Design review of a minibinder against a THAP4-like heme-binding beta-barrel protein

The starting design was an 88-residue, four-helix minibinder lying across the strands and loops of its target, a THAP4-like heme-binding beta-barrel domain-containing protein from Actinomycetaceae.

Starting design: GLSPLDALLADPERSADKARLDSLYEQYENADDDDADAVVAQIADLFYDIAARGRRGYKANATEAEREAGRAIFREYSEKHGLRFYFR

Target, possibly one domain of the full protein: MAIRLPENLVPENTPLAWMIDSWVGGGILEYENVDPAAYVHELRFDASDGGPYLKVTSKVWLANEPASIVDKEAPGQVTYDQLSKADLWMQHTGFVRVNPEGAKREDGSVELEAMLASPVGVSHAWVGLINGPRLQMVTDSVMRSGSGAQIDAAKVMAGSVASDLFYAVDMAAFGAELRSYMAGRLSRTFDGSVDPA

Here is the predicted structure of the unmutated complex.
């Protein structure tokens, strides 16, 4: 079953409507001087408030299985079922919205904003563009507590096709410059209900 | 300097990635069922290629001392922030 138009979809959220669901899968993470590791990813975009934004919840665990288990050609659900969660690696929560002051671009793309916080004392403001089921996001600014982790910047390219979401994430953190960090594939769960977070 | 969004849009590699992805989406929309799976596989390849190119600054021949220094940085952040990391 596919979500078409959730009840109470506000017009401002129309460009984001395809995102509204839970998404599960995994991928491979790798970073400066760290060998590749498999990870499990659960991602949710929630429109139940009825406001001109989506609530975002994202959780990433390291997997117990080696990175070689991950098959890039397998649907996200298959990867998700093959991997088991070890310790939580990172999570984020916050909001994404169409930029209310953004102008429609000639190519039909729409400006996005996101505000995402992490439990390690750092939050980021993101800006980006969405065009149909394809989006790019980049961090605009960072707010850190005095003890916050050194996660300076990131960028994402993502696209959804055949009920899966593909993404590639670069990150600048822990003294390293912007480098490839994660590549993943998630499947829509078709739980488009407006479950509380 | 450019805003982060303008810098992203000015990046020729990312512009080429976007153009390739746009083309693959068009192919997908025009494909029959048999061809659609092949297009999805090409989209998967594109995202893996994007990730692989983002690794170009990685140390190709890190010594064991350098690898241990990198693990120590992540261990220190893990302990400070309550994260758990599994390292080799």

Helices 1 and 2 covered the target strands bearing Leu129, Arg134 and Met157. Helix 3 ran from target Val161 and Phe166 to Glu30, and helix 4 met the target loops around Val120 and Phe174. All structures, and all gains, losses and ties in binding, were computed rather than measured.

The first variant, K18M, replaced a helix 2 lysine that only grazed target Asp107, Gln136 and Met157. According to the structural model, the swap increased binding. Met18 settled against target Arg134, Gln136 and Met157, probably because an uncharged chain suited a site between an arginine and a methionine. This became the current lead.

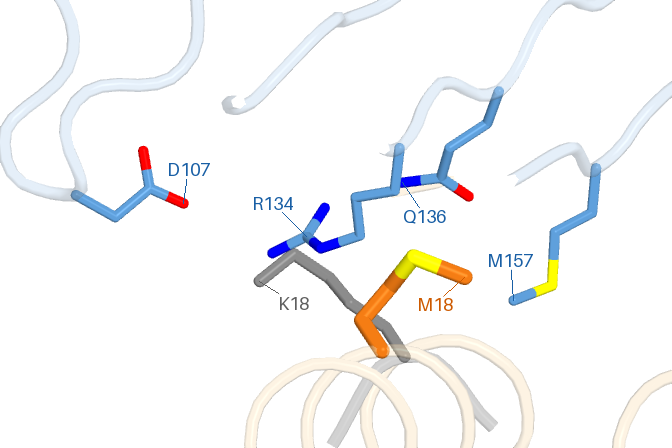
K18M beside target Arg134, Gln136 and Met157, with the old side chain gray, the new one orange and target residues blue. Dashes in these pictures mark polar contacts in a single prediction; only those that persist from model to model count as bonds in the text.

A51L changed a helix 3 alanine whose backbone hydrogen-bonded to target Ser180. The variant was predicted to bind on par with the current lead and was set aside. Leucine reached target Ile28 and Ser180 through Ala183, but binder positions 51 and 54 lost their backbone bonds to Ser180, perhaps cancelling the gain.

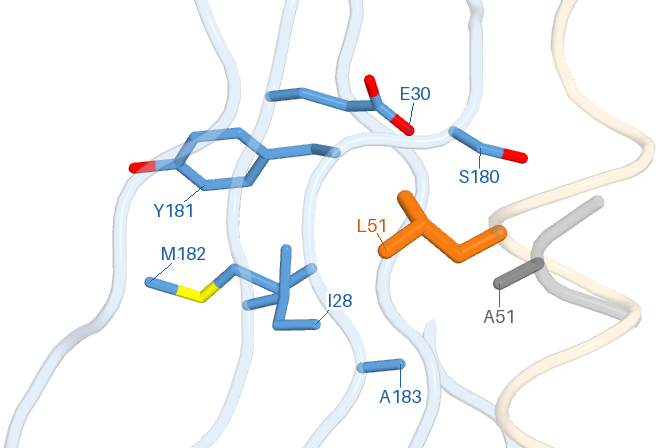
A51L with target Ile28 and Ser180 through Ala183.

A51L/G57R/G82L combined that swap with changes to binder Gly57, whose backbone bonded to target Arg179, and Gly82 in helix 4, which had no lasting contact. For this binder, the combination helped predicted binding and became the current lead. Leu51 packed as before, Arg57 had no steady partner, and Leu82 met target Trp89. Since A51L alone was neutral, the added hydrophobic contact at Leu82 was a plausible contributor, though never isolated.

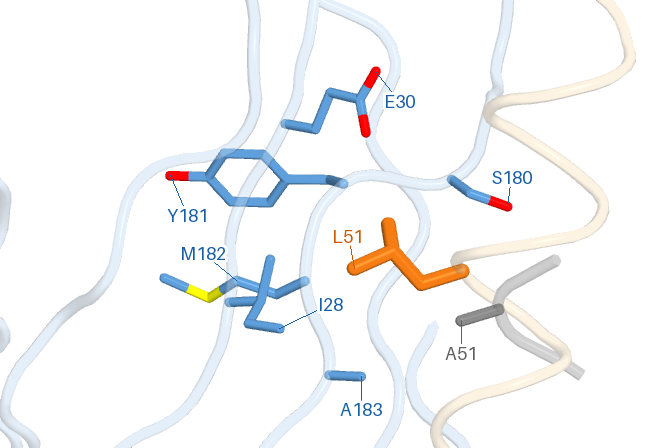
A51L in the triple variant, with target Ile28, Ser180 and Tyr181.

R14W/S78M/L83G altered Arg14 in helix 2, which touched target Met157 and paired with Asp170 but sat near the like charge of Lys155. Binder Ser78 had no stable contact, and Leu83 brushed target Asp87. In the model, the swaps increased binding, and all were carried forward. Trp14 lay along target Lys155 through Met157 and hydrogen-bonded to Gln136, while Met78 met target Asp87 and Trp89. Relief of repulsion and broader packing may both have contributed.

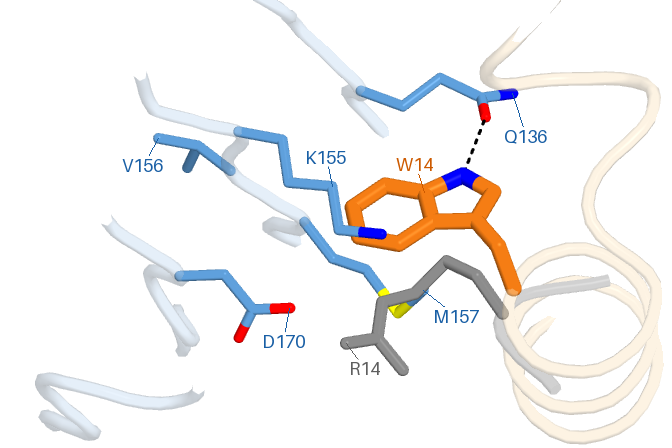
R14W with target Gln136, Lys155, Met157 and Asp170.

V40Y/G70R/K80S changed Val40 in helix 3, which rested on target Val161 and Phe166, and two helix 4 residues that skimmed target Glu32, Val34 and Ser147. The variant was expected to bind far more weakly than the current lead. Tyr40 added a hydrogen bond to target Arg185, Arg70 met target Glu32, and Ser80 lay free. Binder Lys59 and Ala62 lost hold of target Asn33, suggesting that added bulk disturbed the fit.

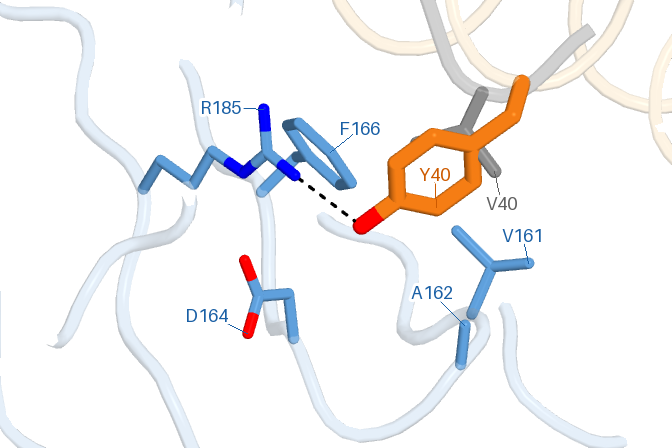
V40Y with target Val161, Phe166 and Arg185.

L9S/D22E/A62S replaced Leu9, which lay on target Leu129, Asp22, which paired with target Arg134, and Ala62, which touched target Asn33. Together the swaps hindered predicted binding. Neither serine kept a contact, and Glu22 lost the salt bridge despite keeping the charge. Any of these losses could have been responsible.

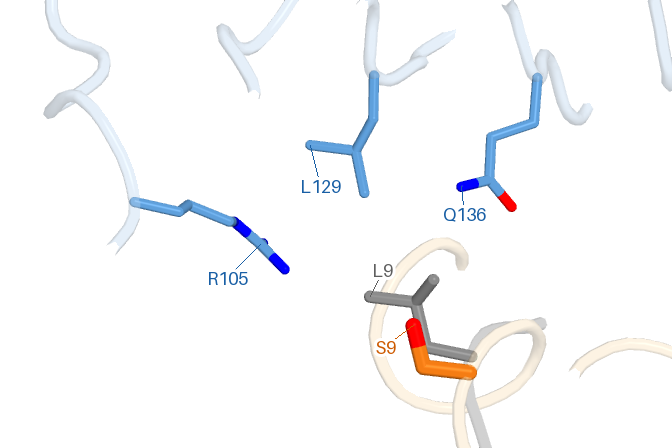
L9S with target Arg105, Leu129 and Gln136.

F85M changed a binder loop residue in slight contact with target Asp87. According to the model, binding was unaffected, and the current lead stayed. Methionine made the same glancing contact, so the ring probably added little to the interface.

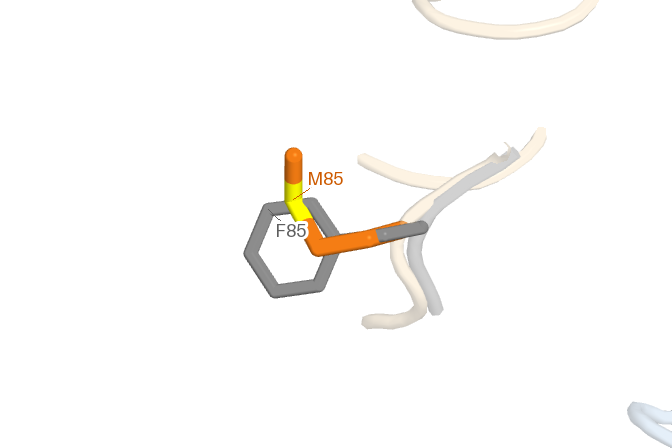
F85M, with no target residue near enough to draw.

L5Y/D17Q/L21R altered Leu5 in helix 1, on target Gly128 and Leu129, and Asp17 and Leu21 in helix 2, on target Met157 and Arg134 respectively. The variant was predicted to bind more weakly than the current lead. Gln17 kept its contact, and Tyr5 and Arg21 gained hydrogen bonds. However, Arg21 bonded to target Gln136 while Trp14 ceased to, and it put positive charge beside target Arg134, both possible costs.

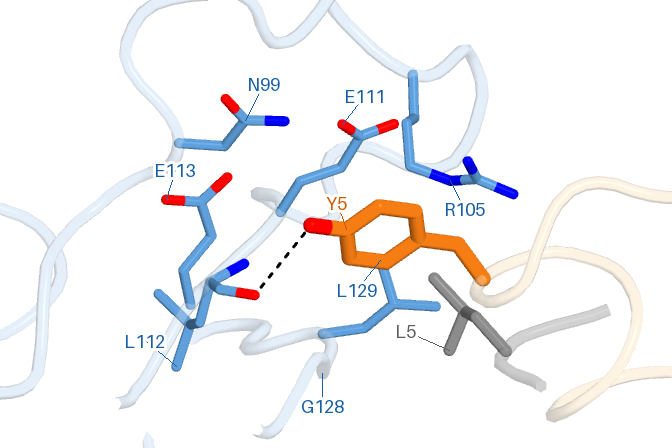
L5Y with target Glu111, Leu112, Gly128 and Leu129.

A44N/R71N/R84V replaced Ala44, against target Phe166, Arg71, against target Val34, and Arg84, salt-bridged to target Asp87. For this binder, the set hindered modelled binding. Asn44 bonded to the backbone of target Lys72, but binder Asp45 lost its salt bridge there, Asn71 made only faint contacts, and Val84 could not pair with Asp87. A larger polar residue may have fitted poorly beside target Phe166.

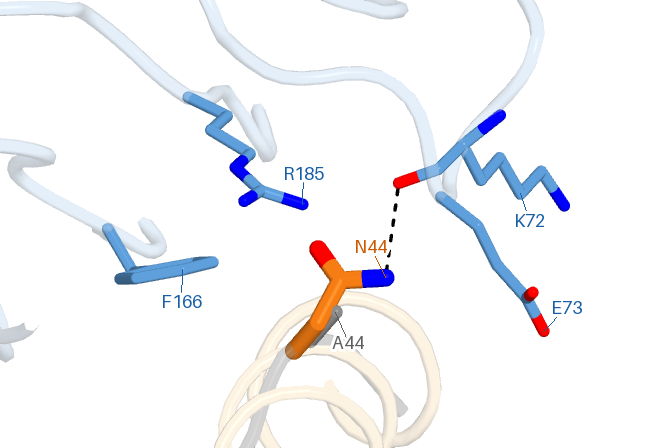
A44N with target Lys72, Glu73 and Phe166.

E66D shortened a helix 4 side chain that skimmed target Glu32 and Asn33. The model showed binding essentially unchanged, and the swap was not kept. Asp66 rested on target Asn33, while binder Arg84 lost its salt bridge to target Asp87, hinting that this pair was dispensable.

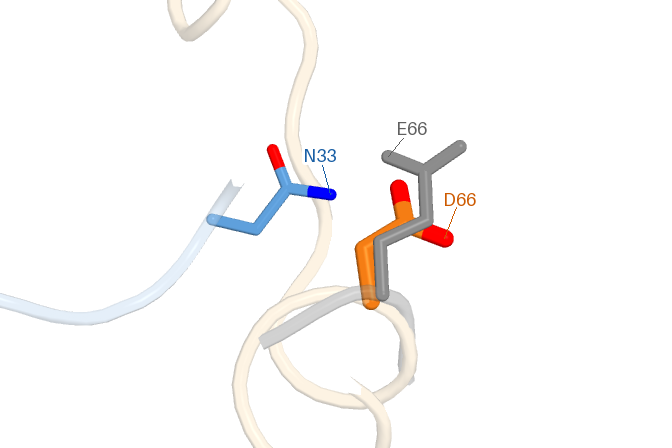
E66D with target Asn33.

R67Q replaced a helix 4 arginine that lay against target Asn33 and paired with Asp35. The variant was expected to bind more weakly than the current lead. Glutamine hydrogen-bonded to Asn33, but the salt bridge vanished and binder Lys59 and Ala62 lost nearby contacts. The charge probably helped anchor this acidic target loop.

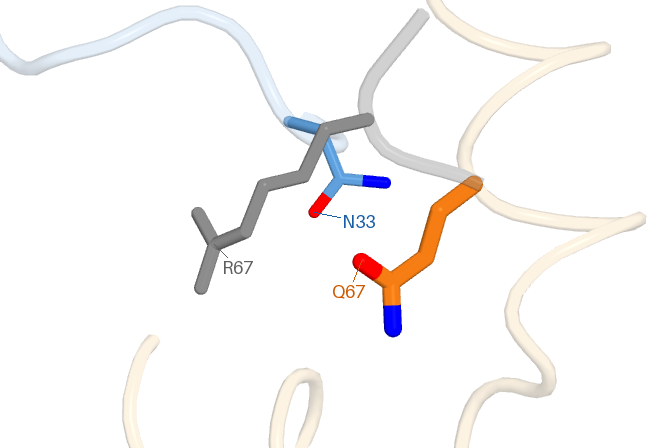
R67Q with target Asn33, the old binder laid onto the new pose.

L5H/A44M/R55E changed Leu5, on target Gly128 and Leu129, Ala44, on target Phe166, and Arg55 in helix 3, paired with target Glu30. According to the model, binding decreased sharply. His5 and Met44 both touched more of the target, but Glu55 faced the like charge of Glu30, and binder Asp45 again lost its bridge to target Lys72. Repulsion and crowding were both plausible causes.

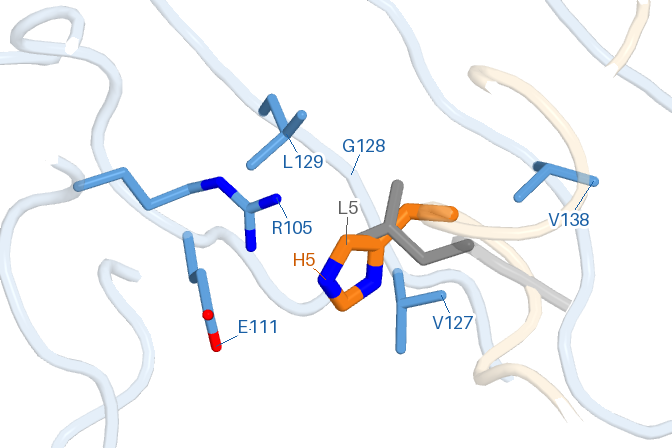
L5H with target Glu111, Val127, Gly128 and Leu129.

V40R/F47N/L82I altered Val40, on target Val161 and Phe166, Phe47 in helix 3, on target Met157, Ala158 and Phe166 through Ala168, and Leu82, on target Leu88, Trp89 and Val120. Predicted binding was far weaker than for the current lead. Asn47 bonded to the target backbone but left Met157 and Phe166, Arg40 also left Phe166, and Ile82 hardly reached its patch. Lost hydrophobic packing was the likely reason.

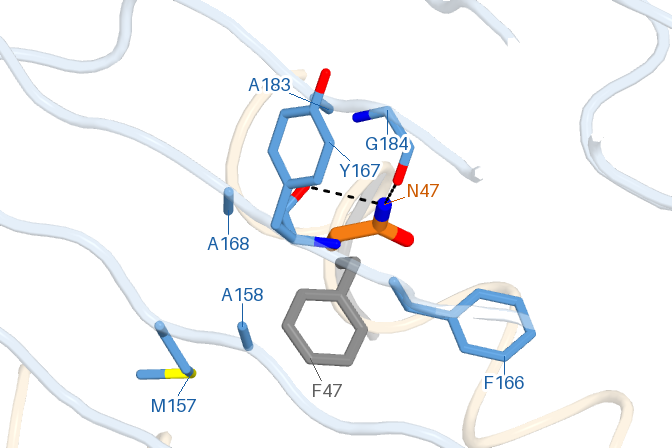
F47N with target Met157, Phe166, Tyr167 and Gly184.

Y28S/K59L/M78V replaced Tyr28, on target Val161, Lys59, on target Glu30 and Asn33, and Met78, on target Asp87 and Trp89. The combination hindered computed binding. Ser28 scarcely reached its partner, Leu59 had no steady contact, and Val78 kept only Trp89, so thinner coverage across these sites probably explained the decline.

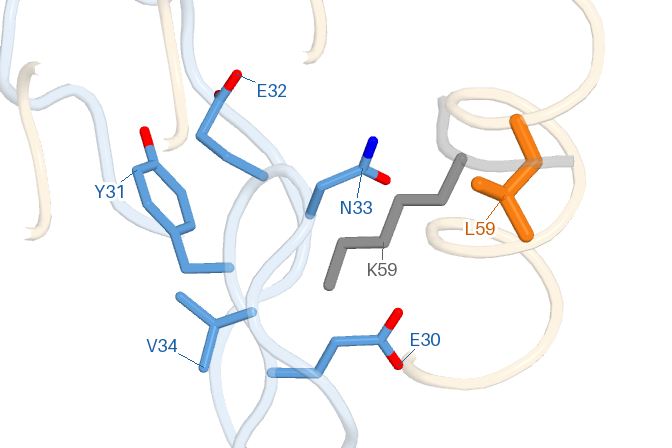
K59L with target Glu30 through Val34.

M18R/Y25F/L82G changed Met18, on target Gln136 and Met157, Leu82, on the target's Trp89 patch, and Tyr25 in helix 2, which spanned target Pro133, Arg134 and Gly159 through Val161. In the model, the swaps decreased binding. Phe25 kept the packing but lost a hydrogen bond to the target Ser160 backbone, Arg18 made only weak contact, and Gly82 made none that lasted. Each could have contributed.

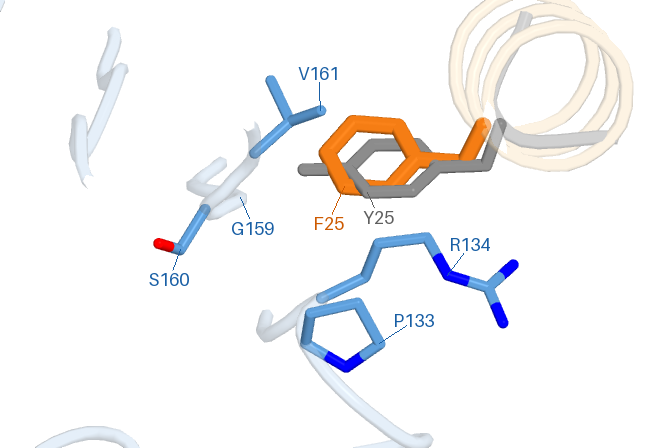
Y25F with target Pro133, Arg134 and Ser160.

Y25I/A44F/R67Q altered the same tyrosine, along with Ala44, on target Phe166, and Arg67, paired with target Asp35. According to the structural model, binding decreased. Ile25 kept only target Pro133 and Arg134, and Phe44 reached target Lys72 and Glu73 while binder Val40 lost its packing. Gln67 lacked the salt bridge, and because R67Q alone had already lowered predicted binding, the cost of the other swaps remained uncertain.

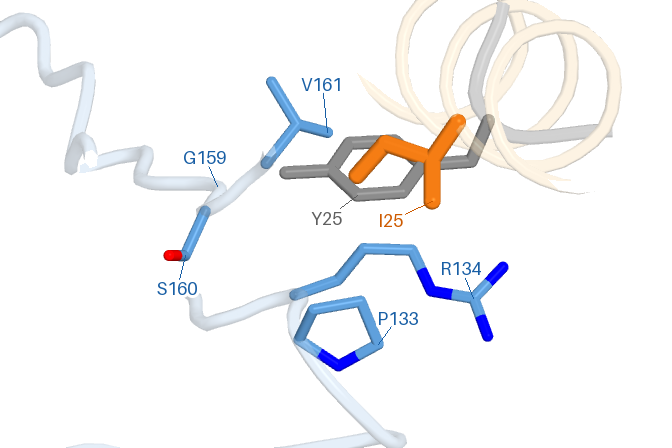
Y25I with target Pro133, Arg134, Ser160 and Val161.

R55H replaced the helix 3 arginine paired with target Glu30. The variant was predicted to bind on par with the current lead and was not adopted. His55 kept the packing and hydrogen-bonded to Glu30, while binder Lys59 also lost its salt bridge there. A polar partner apparently sufficed for this glutamate.

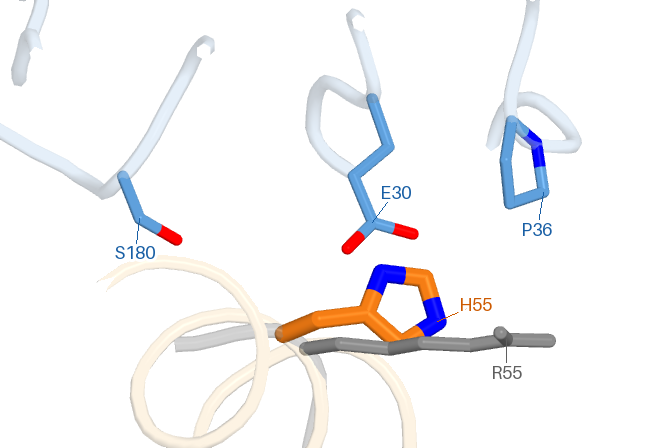
R55H with target Glu30, Pro36 and Ser180.

The best design overall carried R14W/K18M/A51L/G57R/S78M/G82L/L83G. It was predicted to bind far better than the starting design, with a confidently modelled interface.

Final design: GLSPLDALLADPEWSADMARLDSLYEQYENADDDDADAVVAQIADLFYDILARGRRRYKANATEAEREAGRAIFREYMEKHLGRFYFR

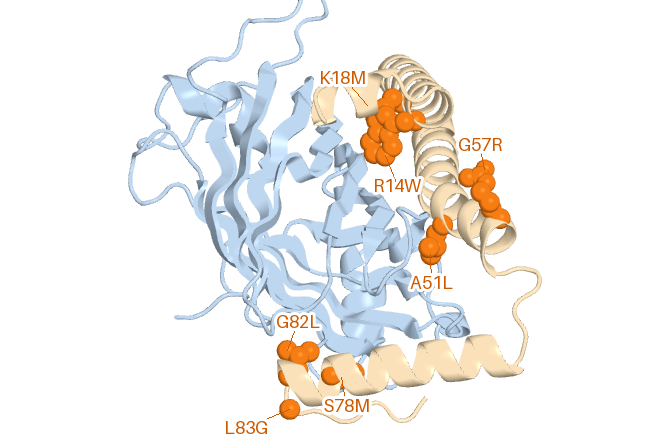
The final complex, with the target pale blue, the binder pale orange and side chains that differ from the start as orange spheres.

The predictions favored hydrophobic coverage of the target strands: binder Trp14 and Met18 around target Gln136 and Met157, Phe47 across target Met157 and Phe166, and compact Val40 and Ala44 beside that phenylalanine. They also favored designs with Met78 and Leu82 on target Trp89, leucines on target Leu129, and Tyr25 bonded to the target Ser160 backbone. Arg67 appeared to need its charge opposite target Asp35, whereas binder positions 55, 66 and 85 each tolerated a modest swap.

The predictions disfavored variants with bulkier residues at binder positions 40 and 44, small or polar replacements for hydrophobic contacts, or like charges facing target Glu30 or Arg134, even when new hydrogen bonds formed. Among the gains and losses, only K18M and R67Q were tested alone, so the other preferences rested on inference from combined swaps.